# Shaping a minibinder for a RelE family toxin

The target is the RelE family toxin component of a bacterial toxin-antitoxin system.

Target sequence: MHVIFYETENGTAPAKDFIFSLDPKLKAKVLYVIDKLESRGSNLRLPDSKELSDGIFELRAISGNNIARVLYFFIVGNTAVLTNGFIKKTRKTPPNQILLAKKYRDDYKRRNPV

Starting binder sequence: MSVLERIEKRLNEAVEIQGKLRFRNEEFIIDHLKYIASEEIKAAGLENSPEFKELSKEAKKLIRKALKKIKEKRKKQ

Folding the sequences together gives this model.
């Protein structure tokens, strides 16, 4: 599966920028899970991935007490698009991060019609 | 430690991480290496300095070297 990063119209890549800013140990864990997504595609399951809502999925990475999540969705052409990432501070995924991922998906599909 | 020494140190860490992966998005790899250099120059307060042009030139050399090392490590896997 191809893994790409969502970019806003201004060229900002929220998921990419999040990953770049992580400390080395947590960054390595996130990149390793992305590597698994590329090899396994839609077959990636817990503990590495979970479906959240309406075709939004989360990659899951842990380094010690630091928990990272990266949200993504699938498109045609065997491709996963990473939208945004965050440090998990609570037991549940923040609803605003899921809504943000859906907003980014809508923007991506509007600018990249099939 | 100079800004170029910090850049080189962080690029070597990225080589160890990226060199062990099979992730095929080359643009992401290059952008990661560029991000490291840009952030270190910015953190040193040198992005608007007279030295910026030469620092960017030297950083590009270090980035090319790191990218070559990543590709070499991936081929050995």
């Amino acid at each position: 599966m191809h893994v790409i990063f969502y970019e806003t119209e201004n060229g900002t890549a929220p998921a990419k920028d999040f990953i770049f800013s992580l400390d080395p140990k947590l960054k390595a864990k996130v990149l390793y899970v992305i590597d698994k997504l590329e090899s396994r595609g839609s077959n990636l399951r817990l503990p590495d991935s979970k479906e959240l809502s309406d075709g939004i999925f989360e990659l899951r990475a842990i380094s010690g007490n630091n928990i990272a999540r990266v949200l993504y969705f699938f498109i045609v052409g065997n491709t996963a698009v990473l939208t945004n990432g965050f440090i998990k501070k609570t037991r549940k995924t923040p609803p605003n991060q899921i809504l943000l991922a859906k907003k980014y998906r809508d923007d991506y599909k509007r600018r990249n019609p099939v | 430690m100079s800004v170029l020494e910090r850049i080189e140190k962080r690029l070597n860490e990225a080589v160890e991480i990226q060199g062990k992966l099979r992730f095929r998005n080359e643009e992401f790899i290059i952008d990661h290496l560029k991000y490291i250099a840009s952030e270190e120059i910015k953190a040193a307060g040198l992005e608007n300095s007279p030295e910026f042009k030469e620092l960017s030139k030297e950083a590009k050399k270090l980035i090319r070297k790191a990218l070559k090392k990543i590709k070499e490590k991936r081929k050995k896997q």

All structures and binding effects described here are computed, and none has been measured.

## 1. p.Tyr35Lys

Binder Tyr35, in helix 2, rests against target Phe20. With lysine in its place, predicted affinity falls, and the starting design remains the incumbent, the best design so far. Lysine still reaches Phe20, but its flexible chain probably covers that ring less well than an aromatic side chain does.

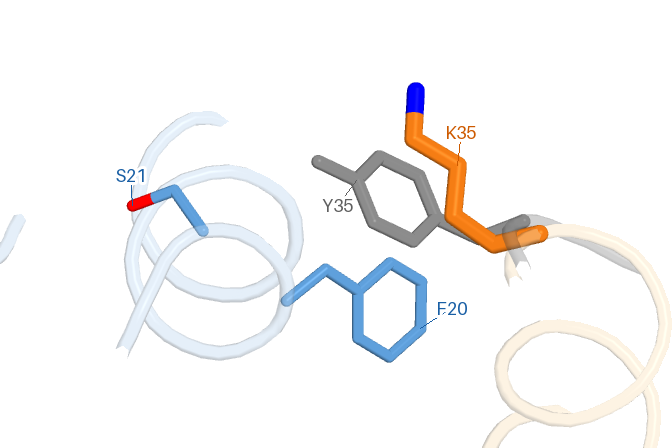
Binder p.Tyr35Lys beside target Phe20 and Ser21, with the old side chain gray, the new one orange and target residues blue. Throughout, dashed lines are the polar contacts of just the one model drawn; the text follows the consensus of the predictions, so the two can differ.

## 2. p.Glu27Arg

This mutation reverses the charge of binder Glu27, which lies in helix 2 near the likewise negative target Glu7. The prediction is essentially level, so the incumbent stays. Arginine forms a salt bridge with Glu7 but also approaches target Lys16, and the new repulsion may cancel the gain.

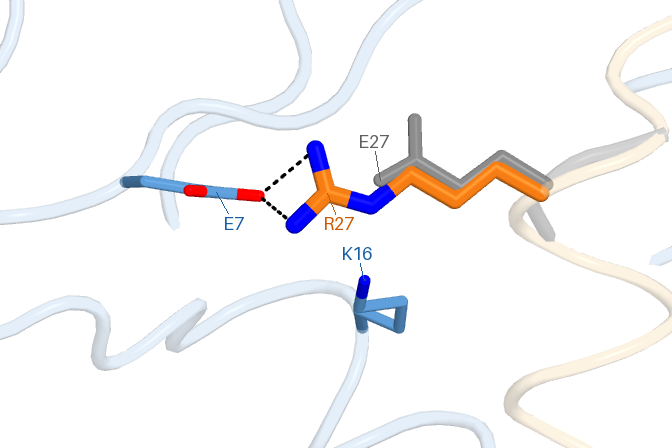
Binder p.Glu27Arg with target Glu7 and Lys16.

## 3. p.Leu21Tyr + p.Phe23Trp + p.Asn25Gln + p.Glu27Phe

In the binder's loop, Leu21 touches target Leu31, Tyr32 and Asp35, while Phe23 meets target Val3, Phe5, Ile34 and Glu38. Binder Asn25 hydrogen-bonds to the target backbone, and binder Glu27 neighbors target Glu7. The mutant comes out far behind in the prediction. It cannot be placed reliably on the target; four larger side chains may crowd the site, but no one of them can be singled out.

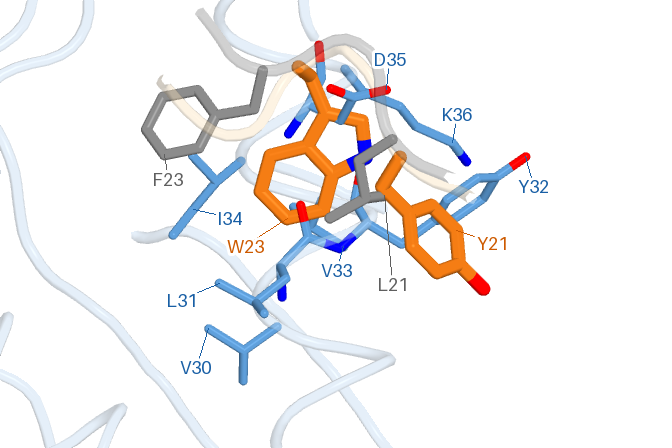
Binder p.Phe23Trp + p.Leu21Tyr laid onto the earlier pose, beside target Val30 through Lys36.

## 4. p.Asp31Phe

Binder Asp31, in helix 2, forms a salt bridge with target Lys16 and touches target Phe20. Phenylalanine here makes the modelled interface deteriorate sharply. No dependable binding arrangement emerges, which could reflect the lost charge, the added bulk or both.

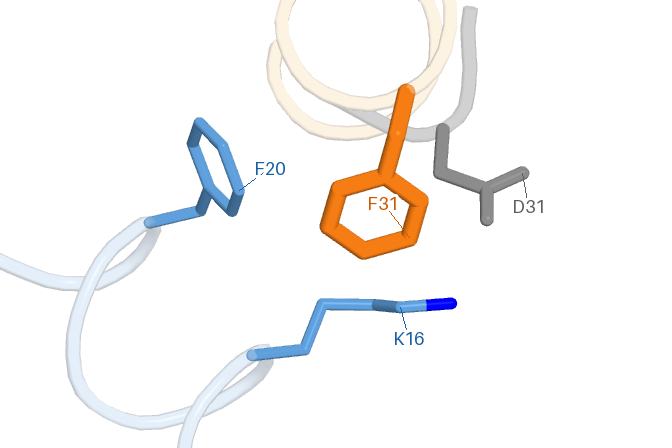
Binder p.Asp31Phe near target Lys16 and Phe20.

## 5. p.Asp31Tyr

The same aspartate, partner to target Lys16 and Phe20, now becomes tyrosine, a ring with a polar tip. Predicted affinity falls steeply. Tyrosine touches both residues but makes no salt bridge, and binder Phe23 trades target Val3 and Ile34 for Asp35 and Ser39. A change in the helix apparently unsettles the loop's hydrophobic contacts too.

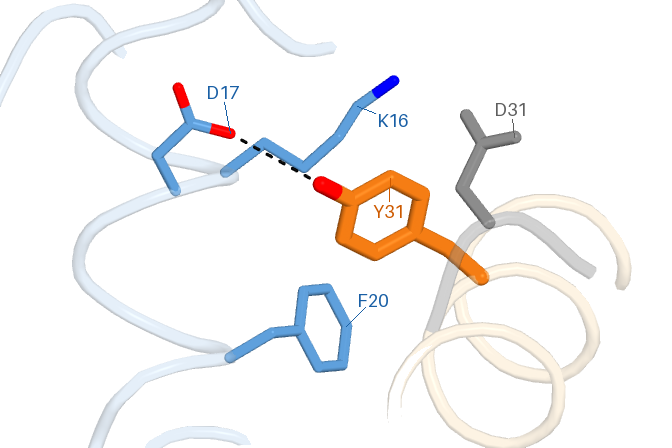
Binder p.Asp31Tyr among target Lys16, Asp17 and Phe20.

## 6. p.Asp31Ala

Alanine removes the binder carboxylate that pairs with target Lys16, and adds no bulk. This mutant is far inferior by the score, and its placement is uncertain. Since small and large neutral residues all fare badly, the charge pair probably matters in this design.

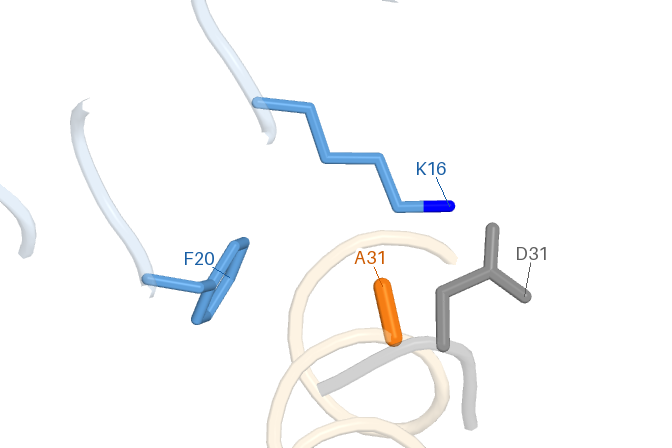
Binder p.Asp31Ala with target Lys16 and Phe20.

## 7. p.Asn25Ser

Binder Asn25 hydrogen-bonds from the loop to the backbone of target Val3. Substituting serine, also polar, lowers predicted affinity greatly. Serine keeps no lasting contact with the target, presumably because it is too short to span the gap.

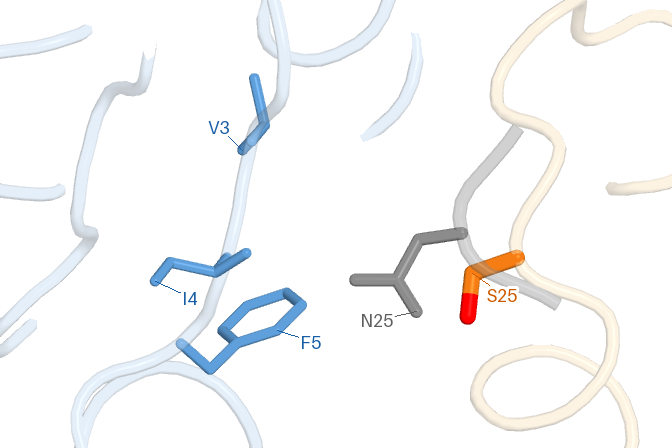
Binder p.Asn25Ser beside target Val3, Ile4 and Phe5.

## 8. p.Ala14Gln

Binder Ala14, in helix 1, has no consistent contact with the target. With glutamine the modelled interface improves, and this mutant becomes the incumbent. The new side chain only grazes target Leu31; meanwhile binder His32 settles against target Lys27, and binder Ile17 loosens from target Ala28. A small reseating may be responsible, though these contacts do not clearly explain the gain.

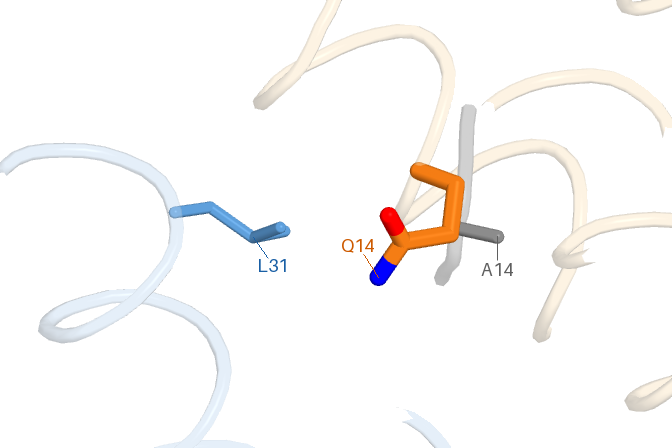
Binder p.Ala14Gln near target Leu31.

## 9. p.Leu21Tyr

Binder Leu21, lying against target Leu31, Tyr32 and Asp35, now changes on its own. The result trails the incumbent by a wide margin in the prediction. Tyrosine retains only target Tyr32, and binder Arg22 loses its backbone hydrogen bond to target Asp35, although binder Ile17 regains target Ala28. The ring seems too large for leucine's niche and may displace the loop.

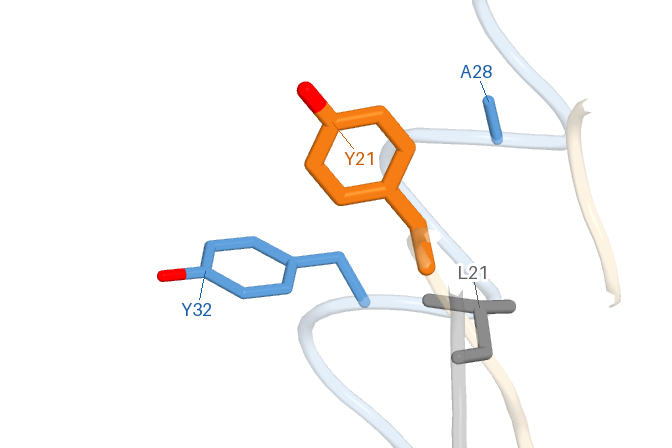
Binder p.Leu21Tyr with target Ala28 and Tyr32, the old binder laid onto the new pose.

## 10. p.Arg22Tyr + p.Arg24Asn + p.His32Asp + p.Tyr35Lys

Binder Arg22 and Arg24 make backbone hydrogen bonds to target Asp35 and Glu38, respectively. Binder His32 and Tyr35 both touch target Phe20, and the histidine also hydrogen-bonds to target Lys27. Predicted affinity drops sharply, and no trustworthy complex is found. Although p.Tyr35Lys was already unfavorable alone, its share of this loss is unknown.

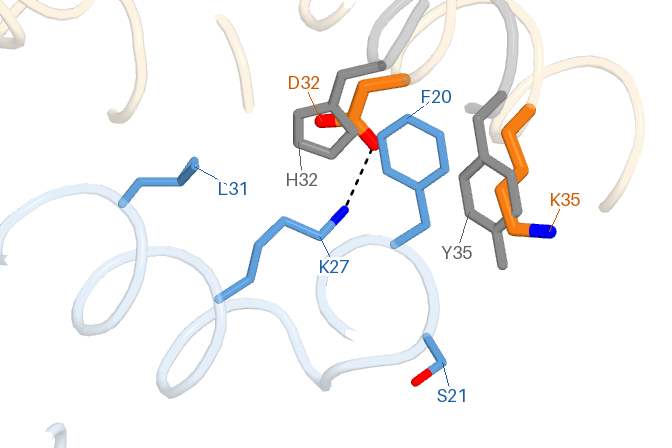
Binder p.His32Asp + p.Tyr35Lys with target Phe20, Ser21, Lys27 and Leu31.

## 11. p.Gln14Ala + p.Phe23Arg + p.Arg24Gly + p.Asp31Glu

Binder Gln14, which brushes target Leu31, reverts to alanine. Also replaced are binder Phe23 on the patch around target Phe5, binder Arg24 beside target Glu38, and binder Asp31 opposite target Lys16. By the score, the combination is greatly inferior. Its position on the target is unresolved. Putting a charge on a hydrophobic patch and loosening the loop with glycine are plausible causes, neither tested alone.

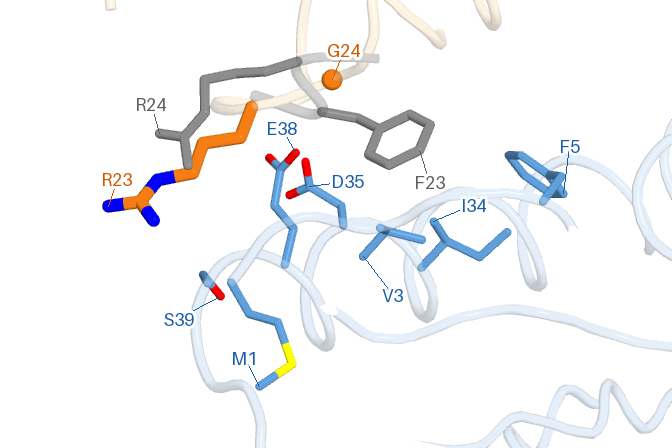
Binder p.Phe23Arg + p.Arg24Gly laid onto the earlier pose, near target Val3, Phe5, Ile34, Asp35 and Glu38.

## 12. p.Ile17Glu

Binder Ile17, in helix 1, makes only glancing contact with target Ala28 and Leu31. The modelled interface deteriorates markedly on changing it to glutamate, which just skims Ala28. In this pose, the carboxylate probably faces nonpolar surface without a compensating partner.

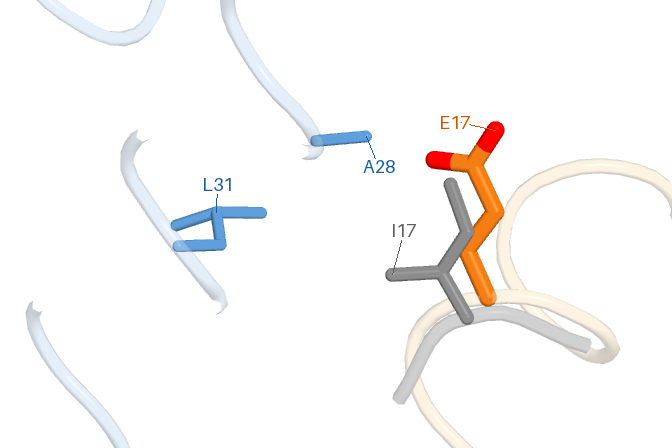
Binder p.Ile17Glu beside target Ala28 and Leu31.

## 13. p.Arg22His + p.Arg24Tyr + p.Asp31Lys + p.His32Tyr

The binder's two loop arginines make backbone hydrogen bonds to target Asp35 and Glu38, while its Asp31 and His32 engage target Lys16, Phe20 and Lys27. Replacing all four leaves the mutant far behind in the prediction, without a credible docking arrangement. Repulsion between the new lysine and target Lys16 may contribute.

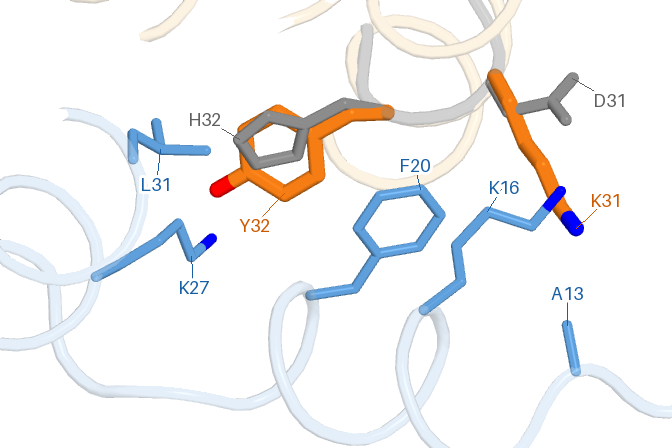
Binder p.His32Tyr + p.Asp31Lys laid onto the earlier pose, near target Lys16, Phe20 and Lys27.

## 14. p.Tyr35Trp

Binder Tyr35, against target Phe20, is exchanged for a larger aromatic residue. Predicted affinity rises, and p.Tyr35Trp joins p.Ala14Gln in the incumbent. Tryptophan keeps Phe20 and extends to target Ser21. Together with the lysine result, this suggests that the spot rewards a broad, flat surface.

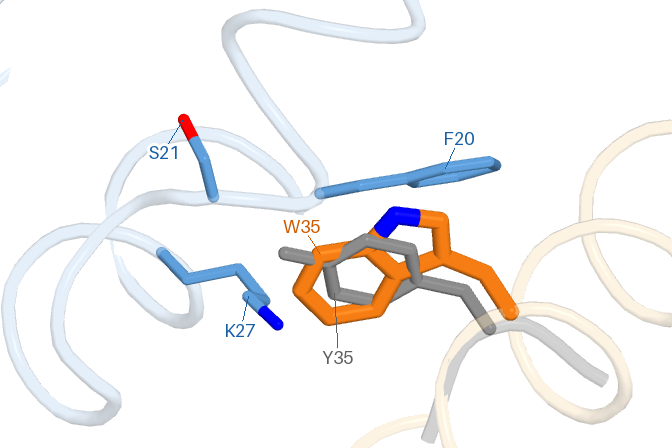
Binder p.Tyr35Trp with target Phe20, Ser21 and Lys27.

## 15. p.Phe28Leu

Binder Phe28, in helix 2, nestles among target Phe5, Lys16, Phe20 and Leu31. Leucine preserves its hydrophobic character. The modelled interface deteriorates severely, and the binder has no well-defined placement. With its neighbors unchanged, the smaller residue probably underfills the space that the ring occupied.

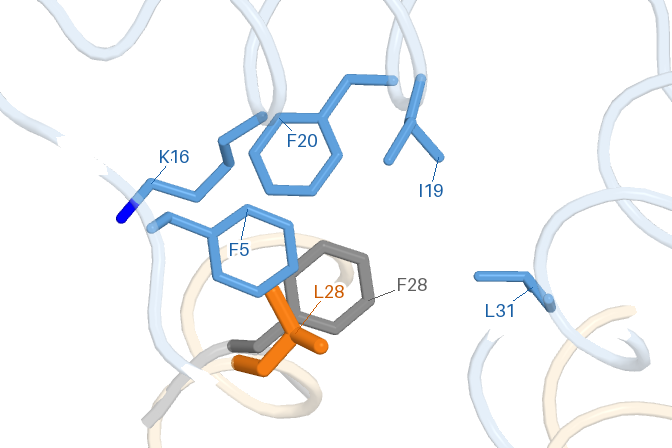
Binder p.Phe28Leu laid onto the earlier pose, among target Phe5, Lys16, Ile19, Phe20 and Leu31.

## 16. p.Leu21Ala + p.Phe23Arg + p.Arg24Asn + p.Asn25Ala

All four mutations lie in the binder's loop, where Leu21 meets target Leu31, Tyr32 and Asp35, and Phe23 meets target Val3, Ile34 and Glu38. Binder Arg24 and Asn25 hydrogen-bond to target Glu38 and Val3. A large fall in predicted affinity follows. The new contacts cannot be assigned with confidence, but the loop likely gives up too many nonpolar and polar anchors at once.

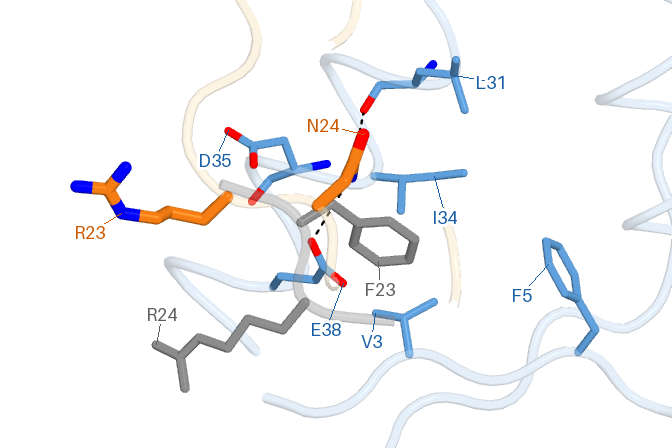
Binder p.Phe23Arg + p.Arg24Asn near target Val3, Phe5, Ile34, Asp35 and Glu38.

## 17. p.Ile17Glu + p.Arg22Lys + p.Phe28Leu + p.His32Ser

In the incumbent, binder Ile17 touches target Ala28, and binder Arg22 makes a backbone hydrogen bond to target Asp35. Binder Phe28 sits among target Phe5, Lys16, Phe20 and Leu31, while binder His32 engages target Phe20 and Lys27. This mutant comes out ahead in the prediction, and all four mutations are carried forward.

The binder shifts on the target. Its Glu17 now lies against target Pro24 and Lys25, its Lys22 against target Tyr32, and its Leu28 against target Phe5, Phe20 and Leu31. Binder Ser32 touches Phe20 and makes a backbone hydrogen bond to target Lys27. Binder Gln14 gains contact with target Pro24 and Lys27, hydrogen-bonding to the proline's backbone. Binder Arg10 leaves the like-charged Lys27, and binder Leu21 releases target Leu31 and Asp35.

Both p.Ile17Glu and p.Phe28Leu were very unfavorable alone. The shifted pose probably gives them more suitable surroundings, including a lysine near the glutamate, but the gain belongs to the combination.

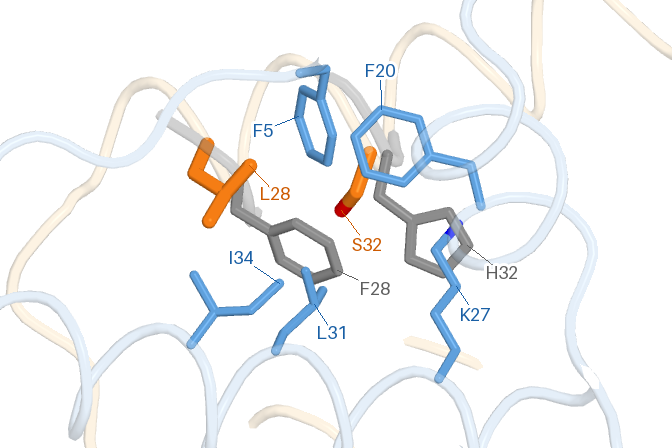
Binder p.Phe28Leu + p.His32Ser with target Phe5, Phe20, Lys27, Leu31 and Ile34, the old binder laid onto the new pose.

## 18. p.Leu21Glu

Binder Leu21 now rests against target Ala28, Lys29 and Tyr32. The glutamate mutant is inferior by the score, so leucine stays. Glutamate keeps Ala28 and forms a salt bridge with Lys29 but loses Tyr32, while binder Asn25 adds a backbone hydrogen bond to target Asp35. The new polar interactions apparently do not repay the lost hydrophobic contact.

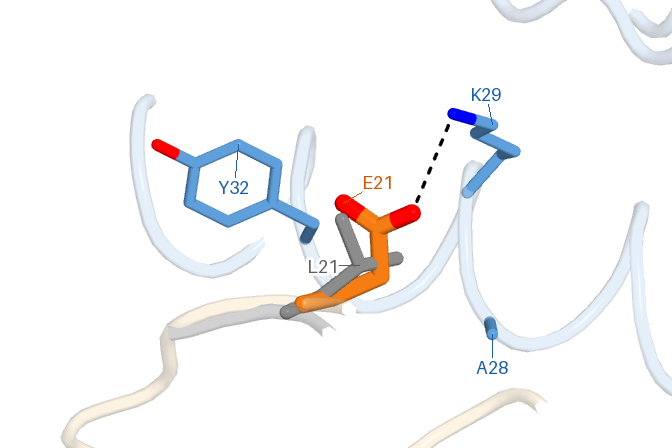
Binder p.Leu21Glu with target Ala28, Lys29 and Tyr32.

## The resulting design and what the target wants

The best design overall is mutant 17, which carries p.Ala14Gln + p.Ile17Glu + p.Arg22Lys + p.Phe28Leu + p.His32Ser + p.Tyr35Trp. It comes out far ahead of the starting design in the prediction, with a confidently modelled interface.

Final binder sequence: MSVLERIEKRLNEQVEEQGKLKFRNEELIIDSLKWIASEEIKAAGLENSPEFKELSKEAKKLIRKALKKIKEKRKKQ

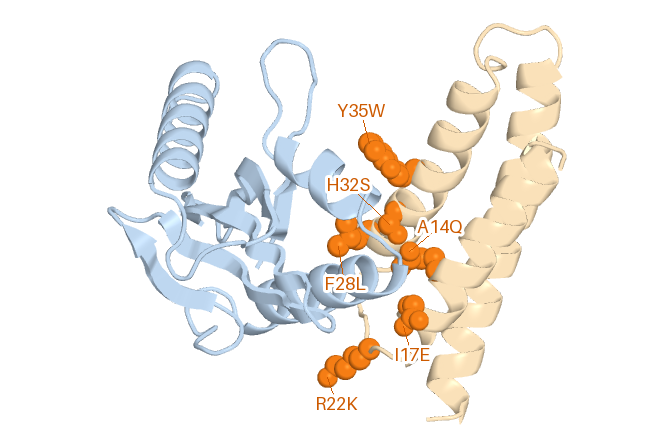
The final complex, with the target pale blue, the binder pale orange and side chains that differ from the start as orange spheres.

The predictions favor covering target Phe20 with helix 2, through binder positions 28, 31, 32 and 35. Position 35 does best with a broad aromatic residue. Position 28 suits a hydrophobic one matched to the pose: phenylalanine originally, leucine only alongside binder Glu17, Lys22 and Ser32. Aspartate is the safest choice at 31, although its salt bridge is absent from the final model.

In helix 1, they favor glutamine at 14, which ultimately reaches the backbone of target Pro24. In the loop, they favor leucine at 21 against target Tyr32, and a polar residue with asparagine's reach at 25. In the final pose, binder Asn25 hydrogen-bonds to target Glu38, and binder Arg24 forms a salt bridge with target Asp35.

The changes to avoid, by these predictions, are tyrosine or glutamate at binder position 21, serine at 25, the neutral replacements tried at 31, lysine at 35, and wholesale rewriting of the loop. A new salt bridge is not enough to justify a mutation, and a mutation that loses alone may still fit within a combination that reseats the binder.